The target is a transcriptional regulator of the Lrp/AsnC family, from Pseudomonadota. The site is an arginine-rich patch of helices and loops near its N-terminus, and the binder is an antibody Fv.

Target sequence: MDEFDLKILRLLQRDSTLSVDALAEEVGLSRNACWRRVKLLEGSGVILGRRALLDPEALGCNLMAIVLIRTTGHDTGWREAFQRAVATMPEVVGAYRMTGDLDYMLRVRVADMVAYDRFYKALTSRVQIADISASFVMEFLKDTTELPL

Starting binder: VH: EVQLQESGPSLVKPSQTLSLTCSVTGDSSSKSAISWIRKFPGNKLEYMGYISYDGSTYYHPSLKSRISITRDTSKNQYYLQLNSVTTEDTATYYCARSFLDYWGQGTSVTVSS VL: DIVLTQSPATLSVTPGDSVSLSCRASQSIGDDLHWYQQKSHESPRLLIKYATTRLSGIPSRFSGSGSGTDFTLSINSVETEDFGMYFCQQDLITPPTFGGGTKLEIK

Here is the predicted structure of the unmutated complex.
């Protein structure tokens, strides 16, 4: 991983639609050298993929809930049920096991509070949860996938 | 399977424009760039420039004021124009795929004063 | 521009000899060095890409080595069809540049 590779990654994570020619010019490489490096970064798994960014409001899923969970149990059966639930529920766009006082945090996207309530009922019917709380995001101040390179 | 063929005049007078065509066959990739390279008497090779699949061009700085590389994607043909030629432009001209893995046969051009 | 200096300019050998051709870059180019063969009245043919990777169809008697600034093309047991010009080329930094060539000729 050298300075050319880091420049490539900084540019691509902000605009993955850049042509190889445009990228090469920006990083100071020949077209062929730049192309090779991008292919190596993809092949090594440093670049995980490329995806479009979508407007949640235009698509009817603008409400985001931050859901904090404390479990009553830690057995294998509970964990498997929880993992299956979050994996199969498309409303869950992020699920994290945490250190500290609470056990899990979910990022949930739904259209409105009625849809959130449906999600809540589906989740709690699949797994036993000691404490569950939801905070709804009022304003997105910063929400980026960019890494600090 | 990939084949490139250069064509154009073998003799050009000083101050005129040299125009060459590269015809490409057998290449299923529409995302390649085509490069132009020339070999001078005395076996010196010079990279002249390229045109990419999206129409972006690169020109060697020493040629930038008088070179133009264009294409006609419907004919799969690529064109080199070199303006205001001198006897120092006498060379064999090649087109090649961007990784320089496939080269045309070359066309010899003499600029006669 | 990155200057590539090839040596020797001419190498006279008998078929069966083993030879080494040198290419030296004016600054580090990592492994972005490629070797071409050009026989009389033919176009260049890519033999080795990225210093060491032999293209499909190129005889195993050809091998490349080196990185950074110093590169070598080796031909183990030269055959009569190997005589001609050999060029190195860098493609790390624009403009791509070629070496002045080494002529491999029969003694």
């Amino acid at each position: 991983m050298d300075e050319f590779d880091l420049k490539i990654l900084r540019l691509l994570q902000r605009d993955s639609t850049l042509s190889v020619d445009a990228l090469a010019e920006e990083v100071g490489l020949s077209r062929n050298a730049c192309w090779r490096r991008v292919k190596l970064l993809e092949g090594s798994g440093v670049i995980l993929g490329r995806r479009a960014l979508l407007d949640p409001e235009a698509l009817g899923c603008n409400l985001m809930a931050i859901v904090l969970i404390r479990t009553t149990g830690h057995d294998t059966g509970w964990r498997e049920a929880f993992q299956r639930a979050v994996a199969t529920m498309p409303e869950v766009v992020g699920a994290y096991r945490m250190t500290g006082d609470l056990d899990y945090m979910l990022r949930v996207r739904v259209a409105d509070m009625v849809a959130y309530d449906r999600f809540y009922k589906a989740l709690t019917s699949r797994v036993q949860i000691a404490d569950i709380s939801a905070s709804f995001v009022m304003e997105f101040l910063k929400d980026t996938t960019e890494l600090p390179l | 399977e990939v084949q490139l063929q250069e064509s154009g005049p073998s003799l050009v007078k000083p101050s005129q424009t040299l125009s060459l065509t590269c015809s490409v066959t057998g290449d299923s990739s529409s995302k390649s760039a085509i490069s132009w390279i020339r070999k001078f008497p005395g076996n010196k090779l010079e990279y002249m420039g390229y045109i990419s699949y999206d129409g972006s061009t690169y020109y060697h700085p020493s040629l930038k004021s008088r070179i133009s590389i264009t294409r006609d994607t419907s004919k799969n043909q690529y064109y080199l124009q070199l303006n205001s030629v001198t006897t120092e432009d006498t060379a064999t001209y090649y087109c090649a795929r961007s990784f320089l893995d496939y080269w045309g046969q070359g066309t010899s051009v003499t600029v006669s004063s | 521009d990155i200057v590539l200096t090839q040596s020797p300019a001419t190498l006279s050998v008998t078929p069966g000899d083993s030879v080494s051709l040198s290419c030296r870059a004016s600054q580090s180019i990592g492994d972005d060095l490629h070797w071409y063969q050009q026989k009389s009245h033919e176009s260049p043919r890519l033999l080795i890409k990225y210093a060491t990777t032999r293209l499909s169809g190129i005889p195993s008697r050809f091998s490349g080595s080196g990185s950074g600034t110093d590169f070598t093309l080796s031909i183990n047991s030269v055959e009569t069809e190997d005589f001609g010009m050999y060029f190195c080329q860098q493609d790390l930094i624009t403009p791509p540049t070629f070496g002045g060539g080494t002529k491999l000729e029969i003694k």

Numbering runs sequentially along each chain. Binder residues carry VH or VL, and residues without a prefix belong to the target. All structures and binding effects here, however plausible, are computed and not measured. Each variant is built on and compared with the template, meaning the best design so far.

The first variant swaps VL Asp31 to Glu and VL Tyr50 to Ser. Both original residues hold Arg36, the aspartate by a salt bridge and the tyrosine by packing. As far as predicted binding goes, the pair is neutral, so the template stays. VL Glu31 has no steady contact and VL Ser50 only grazes Arg36, but VL Asp32 and VL Asp91 now form salt bridges to that arginine, which may compensate. VL Asp91 gives up a hydrogen bond to Ser30 and its packing on Asn32, while VH Ser56 goes from packing on Asp21 to hydrogen bonding with it.

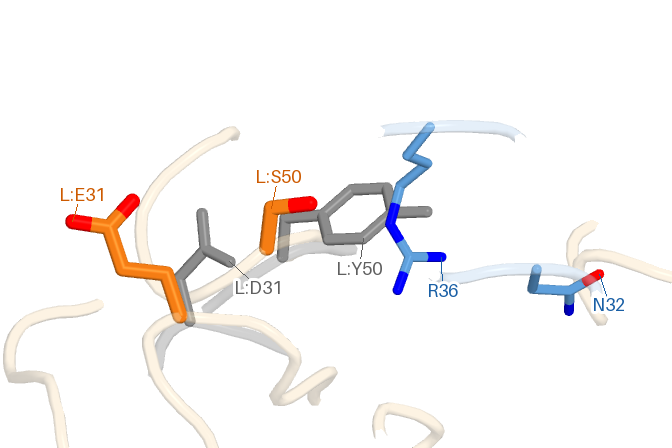
VL Asp31 to Glu and VL Tyr50 to Ser near Asn32 and Arg36, with old side chains gray, new ones orange and target residues blue. In every panel, a dashed line is a polar contact in that particular model; the text counts only contacts that most of the models share.

Next is VH Ser98 to Arg, in CDR-H3, where the serine's backbone hydrogen bonds to Asn32. Modelled with the target, this variant is seemingly a weaker binder and is dropped. It finds no convincing binding position, perhaps because a long, positive side chain fits poorly near Arg31.

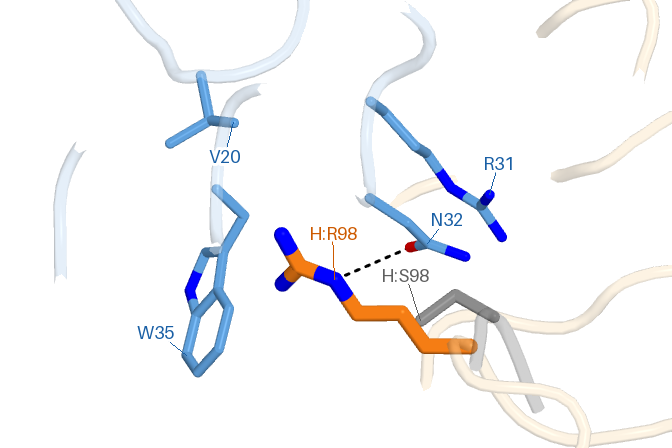
VH Ser98 to Arg, with Val20, Arg31, Asn32 and Trp35.

VH Ser32 to Asp changes a CDR-H1 residue with no steady target contact. The swap is predicted to make the Fv bind better, and this becomes the template. The aspartate only brushes Arg31, so direct contact explains little. Longer-range attraction to the basic site is a possible reason.

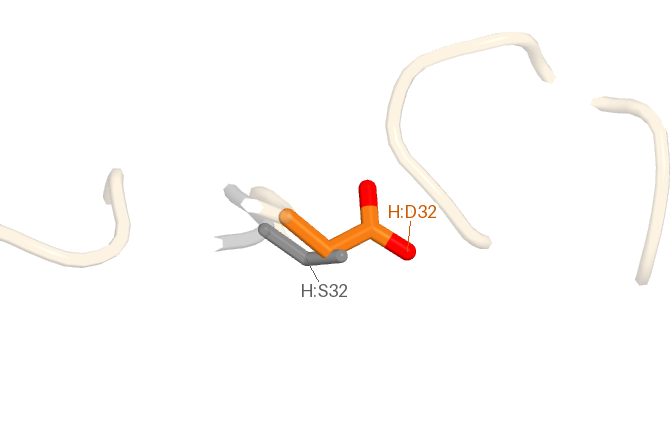
VH Ser32 to Asp, with no target residue near enough to draw.

Then come VL Asp31 to Gln and VL Asp91 to Leu. The former position supplies the salt bridge to Arg36, while the latter, in CDR-L3, hydrogen bonds to Ser30 and Asn32 and packs on Asn32. The predicted interaction suffers badly, and neither swap is kept. No reliable pose emerges. Two negative charges are gone and a leucine side chain cannot hydrogen bond, but the blame can't be divided between the swaps.

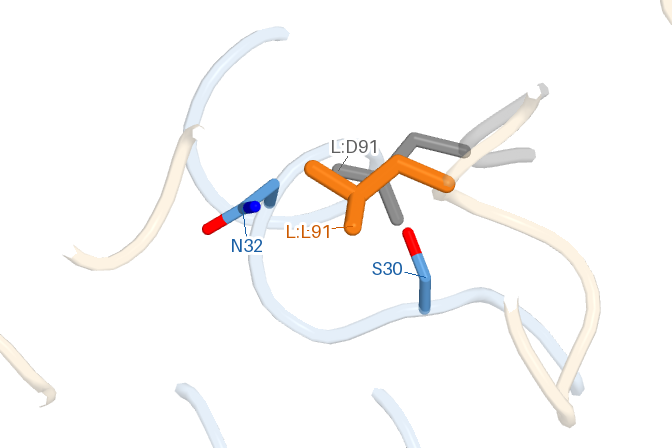
VL Asp91 to Leu, overlaid on the template's pose, with Ser30 and Asn32.

VL Gly30 to Glu adds a side chain in CDR-L1, where the glycine has no lasting contact. The computed consequence for complex formation is no real difference, and the template stands. The glutamate forms a salt bridge with Arg37 but also sits near Asp2, so attraction and repulsion may cancel.

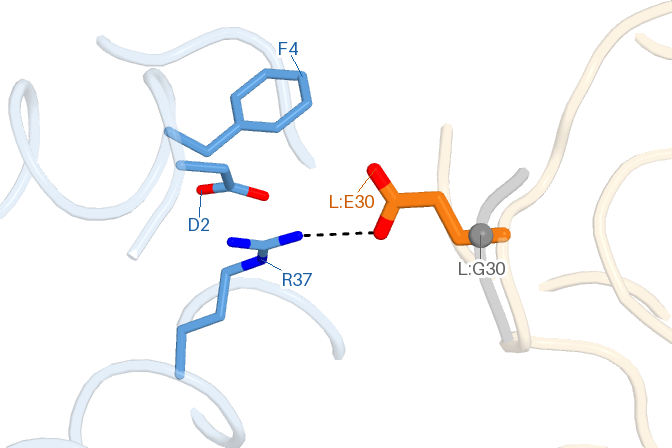
VL Gly30 to Glu, with Asp2, Phe4 and Arg37.

VH Lys31 to Arg alters a residue whose backbone hydrogen bonds to the target's Arg31. It leaves predicted binding essentially unchanged and isn't adopted. The same bond persists, as you might expect when the main chain makes the contact and the charge is conserved.

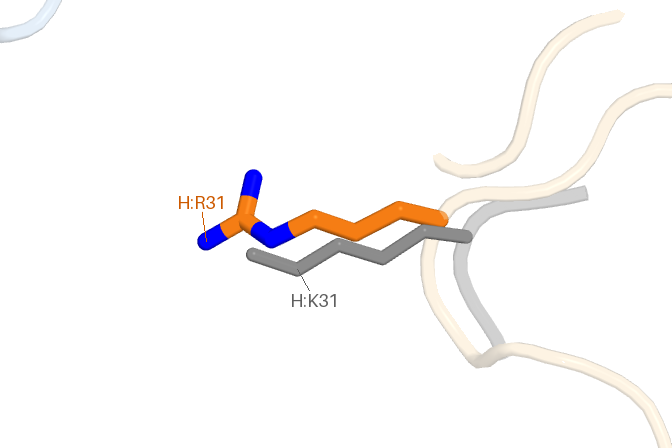
VH Lys31 to Arg, with no target residue within drawing range.

The next variant combines VH Tyr50 to Gln, VH Asp54 to Phe and VL Leu92 to Met. In CDR-H2, VH Tyr50 hydrogen bonds to Asp21 and packs on Arg31, while VH Asp54 lies near the like charge of Asp21. VL Leu92 packs on Leu29 and makes a backbone-to-backbone hydrogen bond with Ser30. For predicted binding, the set is very detrimental and is discarded. The Fv has no dependable placement. Losing the tyrosine's two contacts could outweigh any relief of charge repulsion, though no swap is isolated.

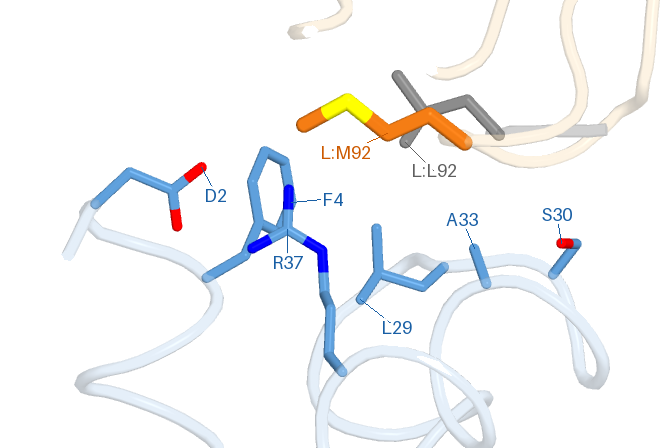
VL Leu92 to Met, with Phe4, Leu29, Ser30, Ala33 and Arg37.

Another trio is VH Tyr50 to Phe, VL Asp32 to Tyr and VL Thr94 to Ala. VH Tyr50 bridges Asp21 and Arg31, VL Asp32 grazes Ala33, and VL Thr94 lightly touches Leu29, Ser30 and Arg31. The modelled variant appears to be a much weaker binder, so the template remains. There is no trustworthy pose to inspect. Phenylalanine lacks the hydroxyl that bonds to Asp21, but trading an acid for a bulky ring at VL 32 could matter too.

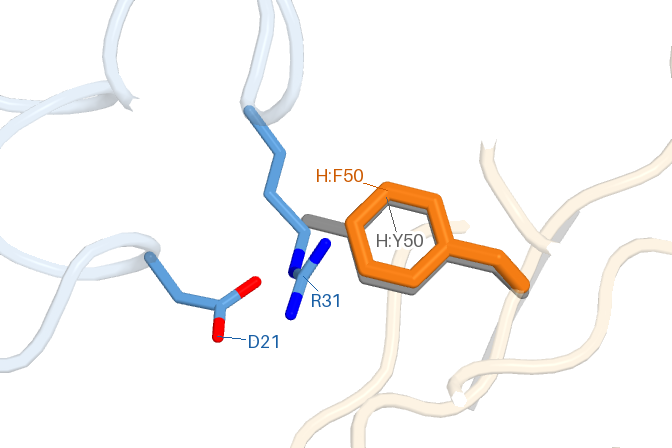
VH Tyr50 to Phe, overlaid on the template's pose, with Asp21 and Arg31.

Now take VH Asp32 to Trp, VL Tyr50 to Phe and VL Asp91 to Ile. These replace a light touch on Arg31, the ring against Arg36, and the hydrogen-bonding partner of Ser30 and Asn32. Together they are predicted to make the Fv bind far worse, and all are dropped. The complex doesn't settle into a clear arrangement. Replacing two acids with hydrophobic groups probably suits this polar, basic surface poorly.

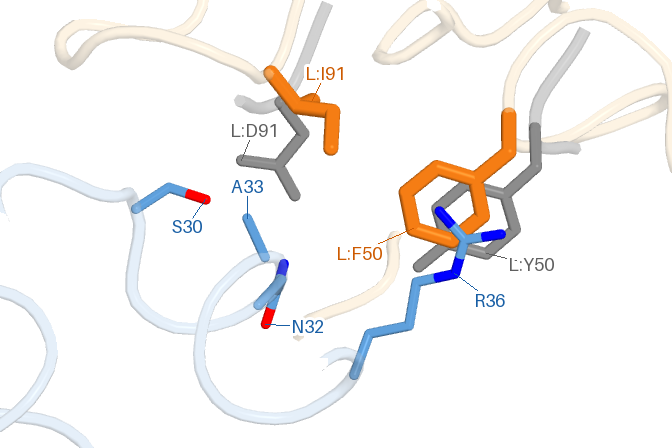
VL Asp91 to Ile and VL Tyr50 to Phe, overlaid on the template's pose, with Ser30, Asn32, Ala33 and Arg36.

VL Tyr50 to Phe on its own removes just the hydroxyl from the CDR-L2 ring that packs on Arg36. The computed interaction suffers, so the tyrosine stays. Phenylalanine still packs on Arg36, and the contacts don't explain the loss. Since serine was tolerated here alongside VL Glu31, polarity may matter more than the ring.

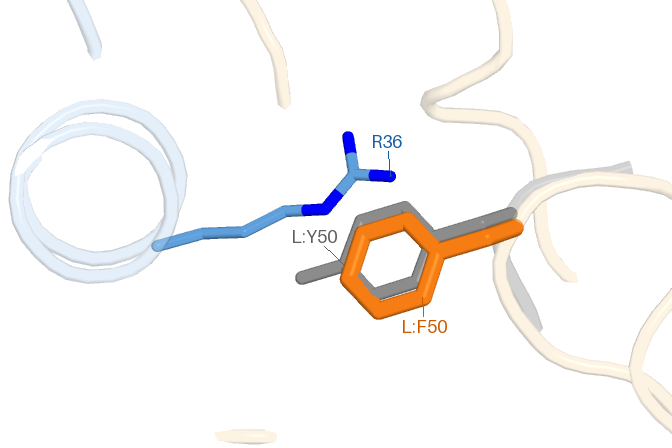
VL Tyr50 to Phe, with Arg36.

VL Gly30 to Glu returns, paired with VL Ile93 to Phe. The glycine has no steady contact, and in this template the isoleucine only skims Phe4, Gly28, Leu29 and Ser30. The predicted consequence for complex formation is a gain, and both swaps enter the template. VL Phe93 packs on Phe4 and Leu29, while VL Glu30 again pairs with Arg37 close to Asp2. The glutamate alone was neutral, so the likely contributor is the larger ring covering this hydrophobic patch, possibly with the glutamate's help.

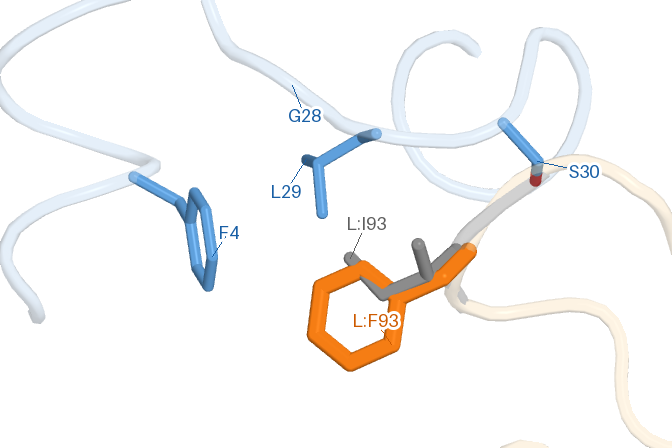
VL Ile93 to Phe, with Phe4, Gly28, Leu29 and Ser30.

VL Ile29 to Val and VL Pro96 to Leu change two residues without steady target contacts. They leave modelled binding about where it was and aren't carried forward. The valine still makes no lasting contact, the leucine grazes Ser30, and VL Thr94 now packs on Ser30. These adjustments seem too small to matter.

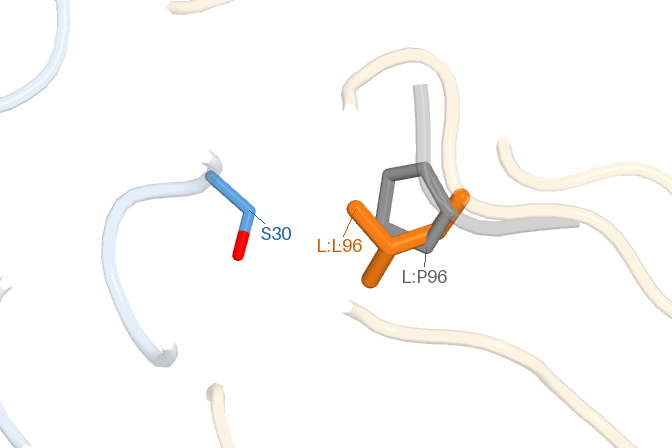
VL Pro96 to Leu, with Ser30.

VH Tyr50 to Pro and VL Tyr50 to Arg replace one tyrosine that contacts Asp21 and Arg31 and another that lies against Arg36. In terms of predicted binding, this is highly detrimental, and the template is retained. No credible pose results. Proline can't reproduce the tyrosine's contacts and may distort the strand, while the new arginine would face the like charge of Arg36. Either could be responsible.

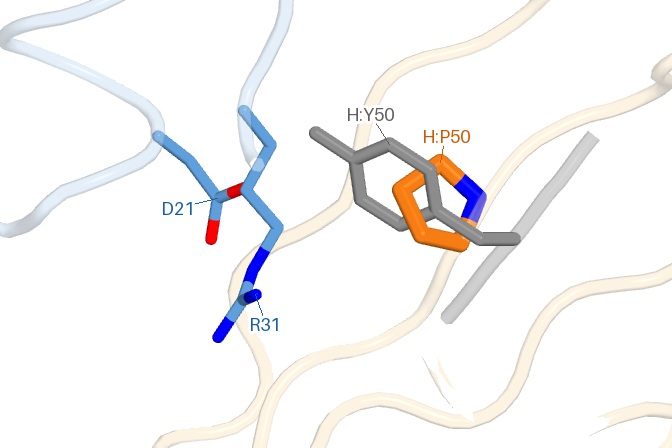
VH Tyr50 to Pro, with Asp21 and Arg31.

VH Ser98 to Val comes with VL Leu92 to Met. The serine now bonds to Asn32 through both backbone and side chain, and the leucine contacts Leu29 and Ser30. In the modelled complex, the variant is seemingly no different as a binder, so it is set aside. Valine keeps the backbone bond and packs on Arg31, and methionine reproduces the leucine's contacts. VL Thr94 gains packing on Ser30, but VH Lys31 and VH Ala33 lose their contacts with Arg31, which looks like an even trade. Methionine's tolerance here also points toward the VH swaps as the trouble in its earlier trio.

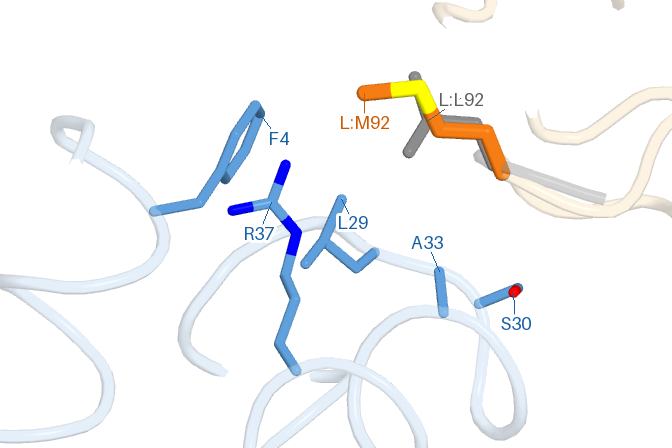
VL Leu92 to Met, with Phe4, Leu29, Ser30, Ala33 and Arg37.

Next are VH Asp32 to Tyr, at the residue brushing Arg31, and VL Leu92 to Val, at the one packing on Leu29 and bonding to the Ser30 backbone. The pair is predicted to make the Fv bind much worse and isn't kept. Its position on the target is uncertain. A helpful charge is lost, and valine, shorter than leucine or methionine, may not reach Leu29, but the two effects can't be separated.

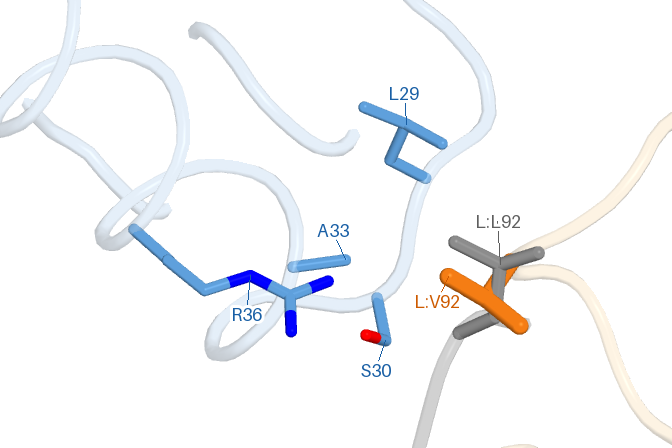
VL Leu92 to Val, with Leu29, Ser30, Ala33 and Arg36.

VH Tyr53 to Glu is combined with VL Thr94 to Asn and VL Pro96 to Leu. The tyrosine just reaches Arg31, the threonine skims Leu29, Ser30 and Arg31, and the proline has no steady contact. The predicted interaction benefits, and all three join the template. VL Asn94 packs on Ser30, VL Leu96 grazes it, and VH Glu53 has no stable partner. A closer fit at Ser30 or the added negative charge might explain it, though no single swap can take the credit.

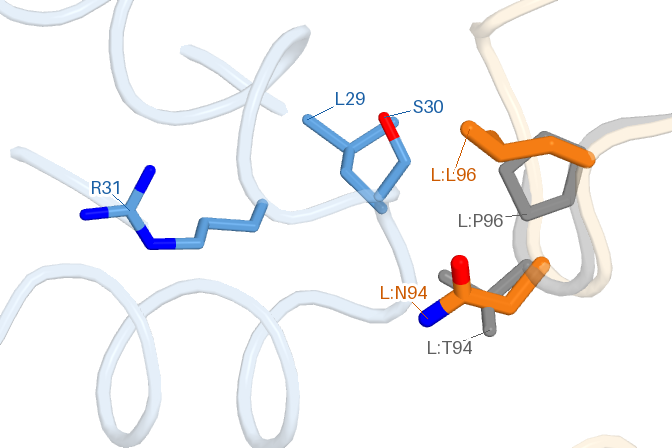
VL Thr94 to Asn and VL Pro96 to Leu, with Leu29, Ser30 and Arg31.

VL Asn94 to Tyr enlarges the residue packing on Ser30. The computed consequence is no appreciable difference, so asparagine stays. Tyrosine keeps that packing and adds a hydrogen bond to the Arg31 backbone, and the contacts don't show why this brings no gain.

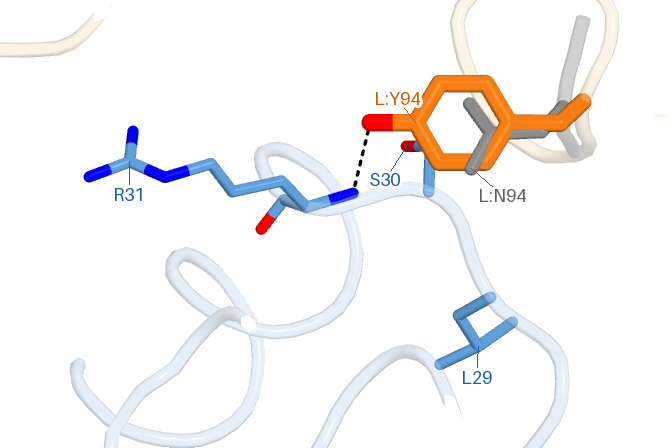
VL Asn94 to Tyr, with Leu29, Ser30 and Arg31.

The best design overall therefore carries VH Ser32 to Asp, VH Tyr53 to Glu, VL Gly30 to Glu, VL Ile93 to Phe, VL Thr94 to Asn and VL Pro96 to Leu. It is predicted to bind far better than the start, with moderate confidence in the modelled interface.

Final binder: VH: EVQLQESGPSLVKPSQTLSLTCSVTGDSSSKDAISWIRKFPGNKLEYMGYISEDGSTYYHPSLKSRISITRDTSKNQYYLQLNSVTTEDTATYYCARSFLDYWGQGTSVTVSS VL: DIVLTQSPATLSVTPGDSVSLSCRASQSIEDDLHWYQQKSHESPRLLIKYATTRLSGIPSRFSGSGSGTDFTLSINSVETEDFGMYFCQQDLFNPLTFGGGTKLEIK

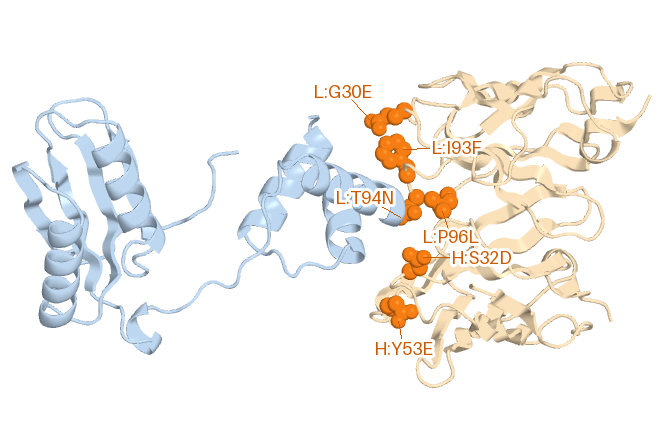
The whole final complex, with the target pale blue, the binder pale orange and side chains that differ from the start as orange spheres.

For this target, the predictions favor a polar, acidic binding surface with a few well-placed hydrophobic groups. On VH, that means Tyr50 and Ser52 engaging Asp21 and Arg31, a small residue at 98 with its backbone bonded to Asn32, and Phe99 against Asn32 and Trp35. On VL, it means Asp31 and Tyr50 at Arg36, Asp91 bonding to Ser30 and Asn32, leucine or methionine at 92 against Leu29, and an aromatic ring at 93 over Phe4 and Leu29. VL 94 accepts either asparagine or tyrosine against Ser30.

The predictions also favor an acid at VH 32, even with little direct contact, and they disfavor arginine at VH 98 and phenylalanine at VL 50. Be wary of replacing VH Tyr50 or making VL Asp91 hydrophobic: every such variant is predicted to bind far worse, although each also carries other swaps.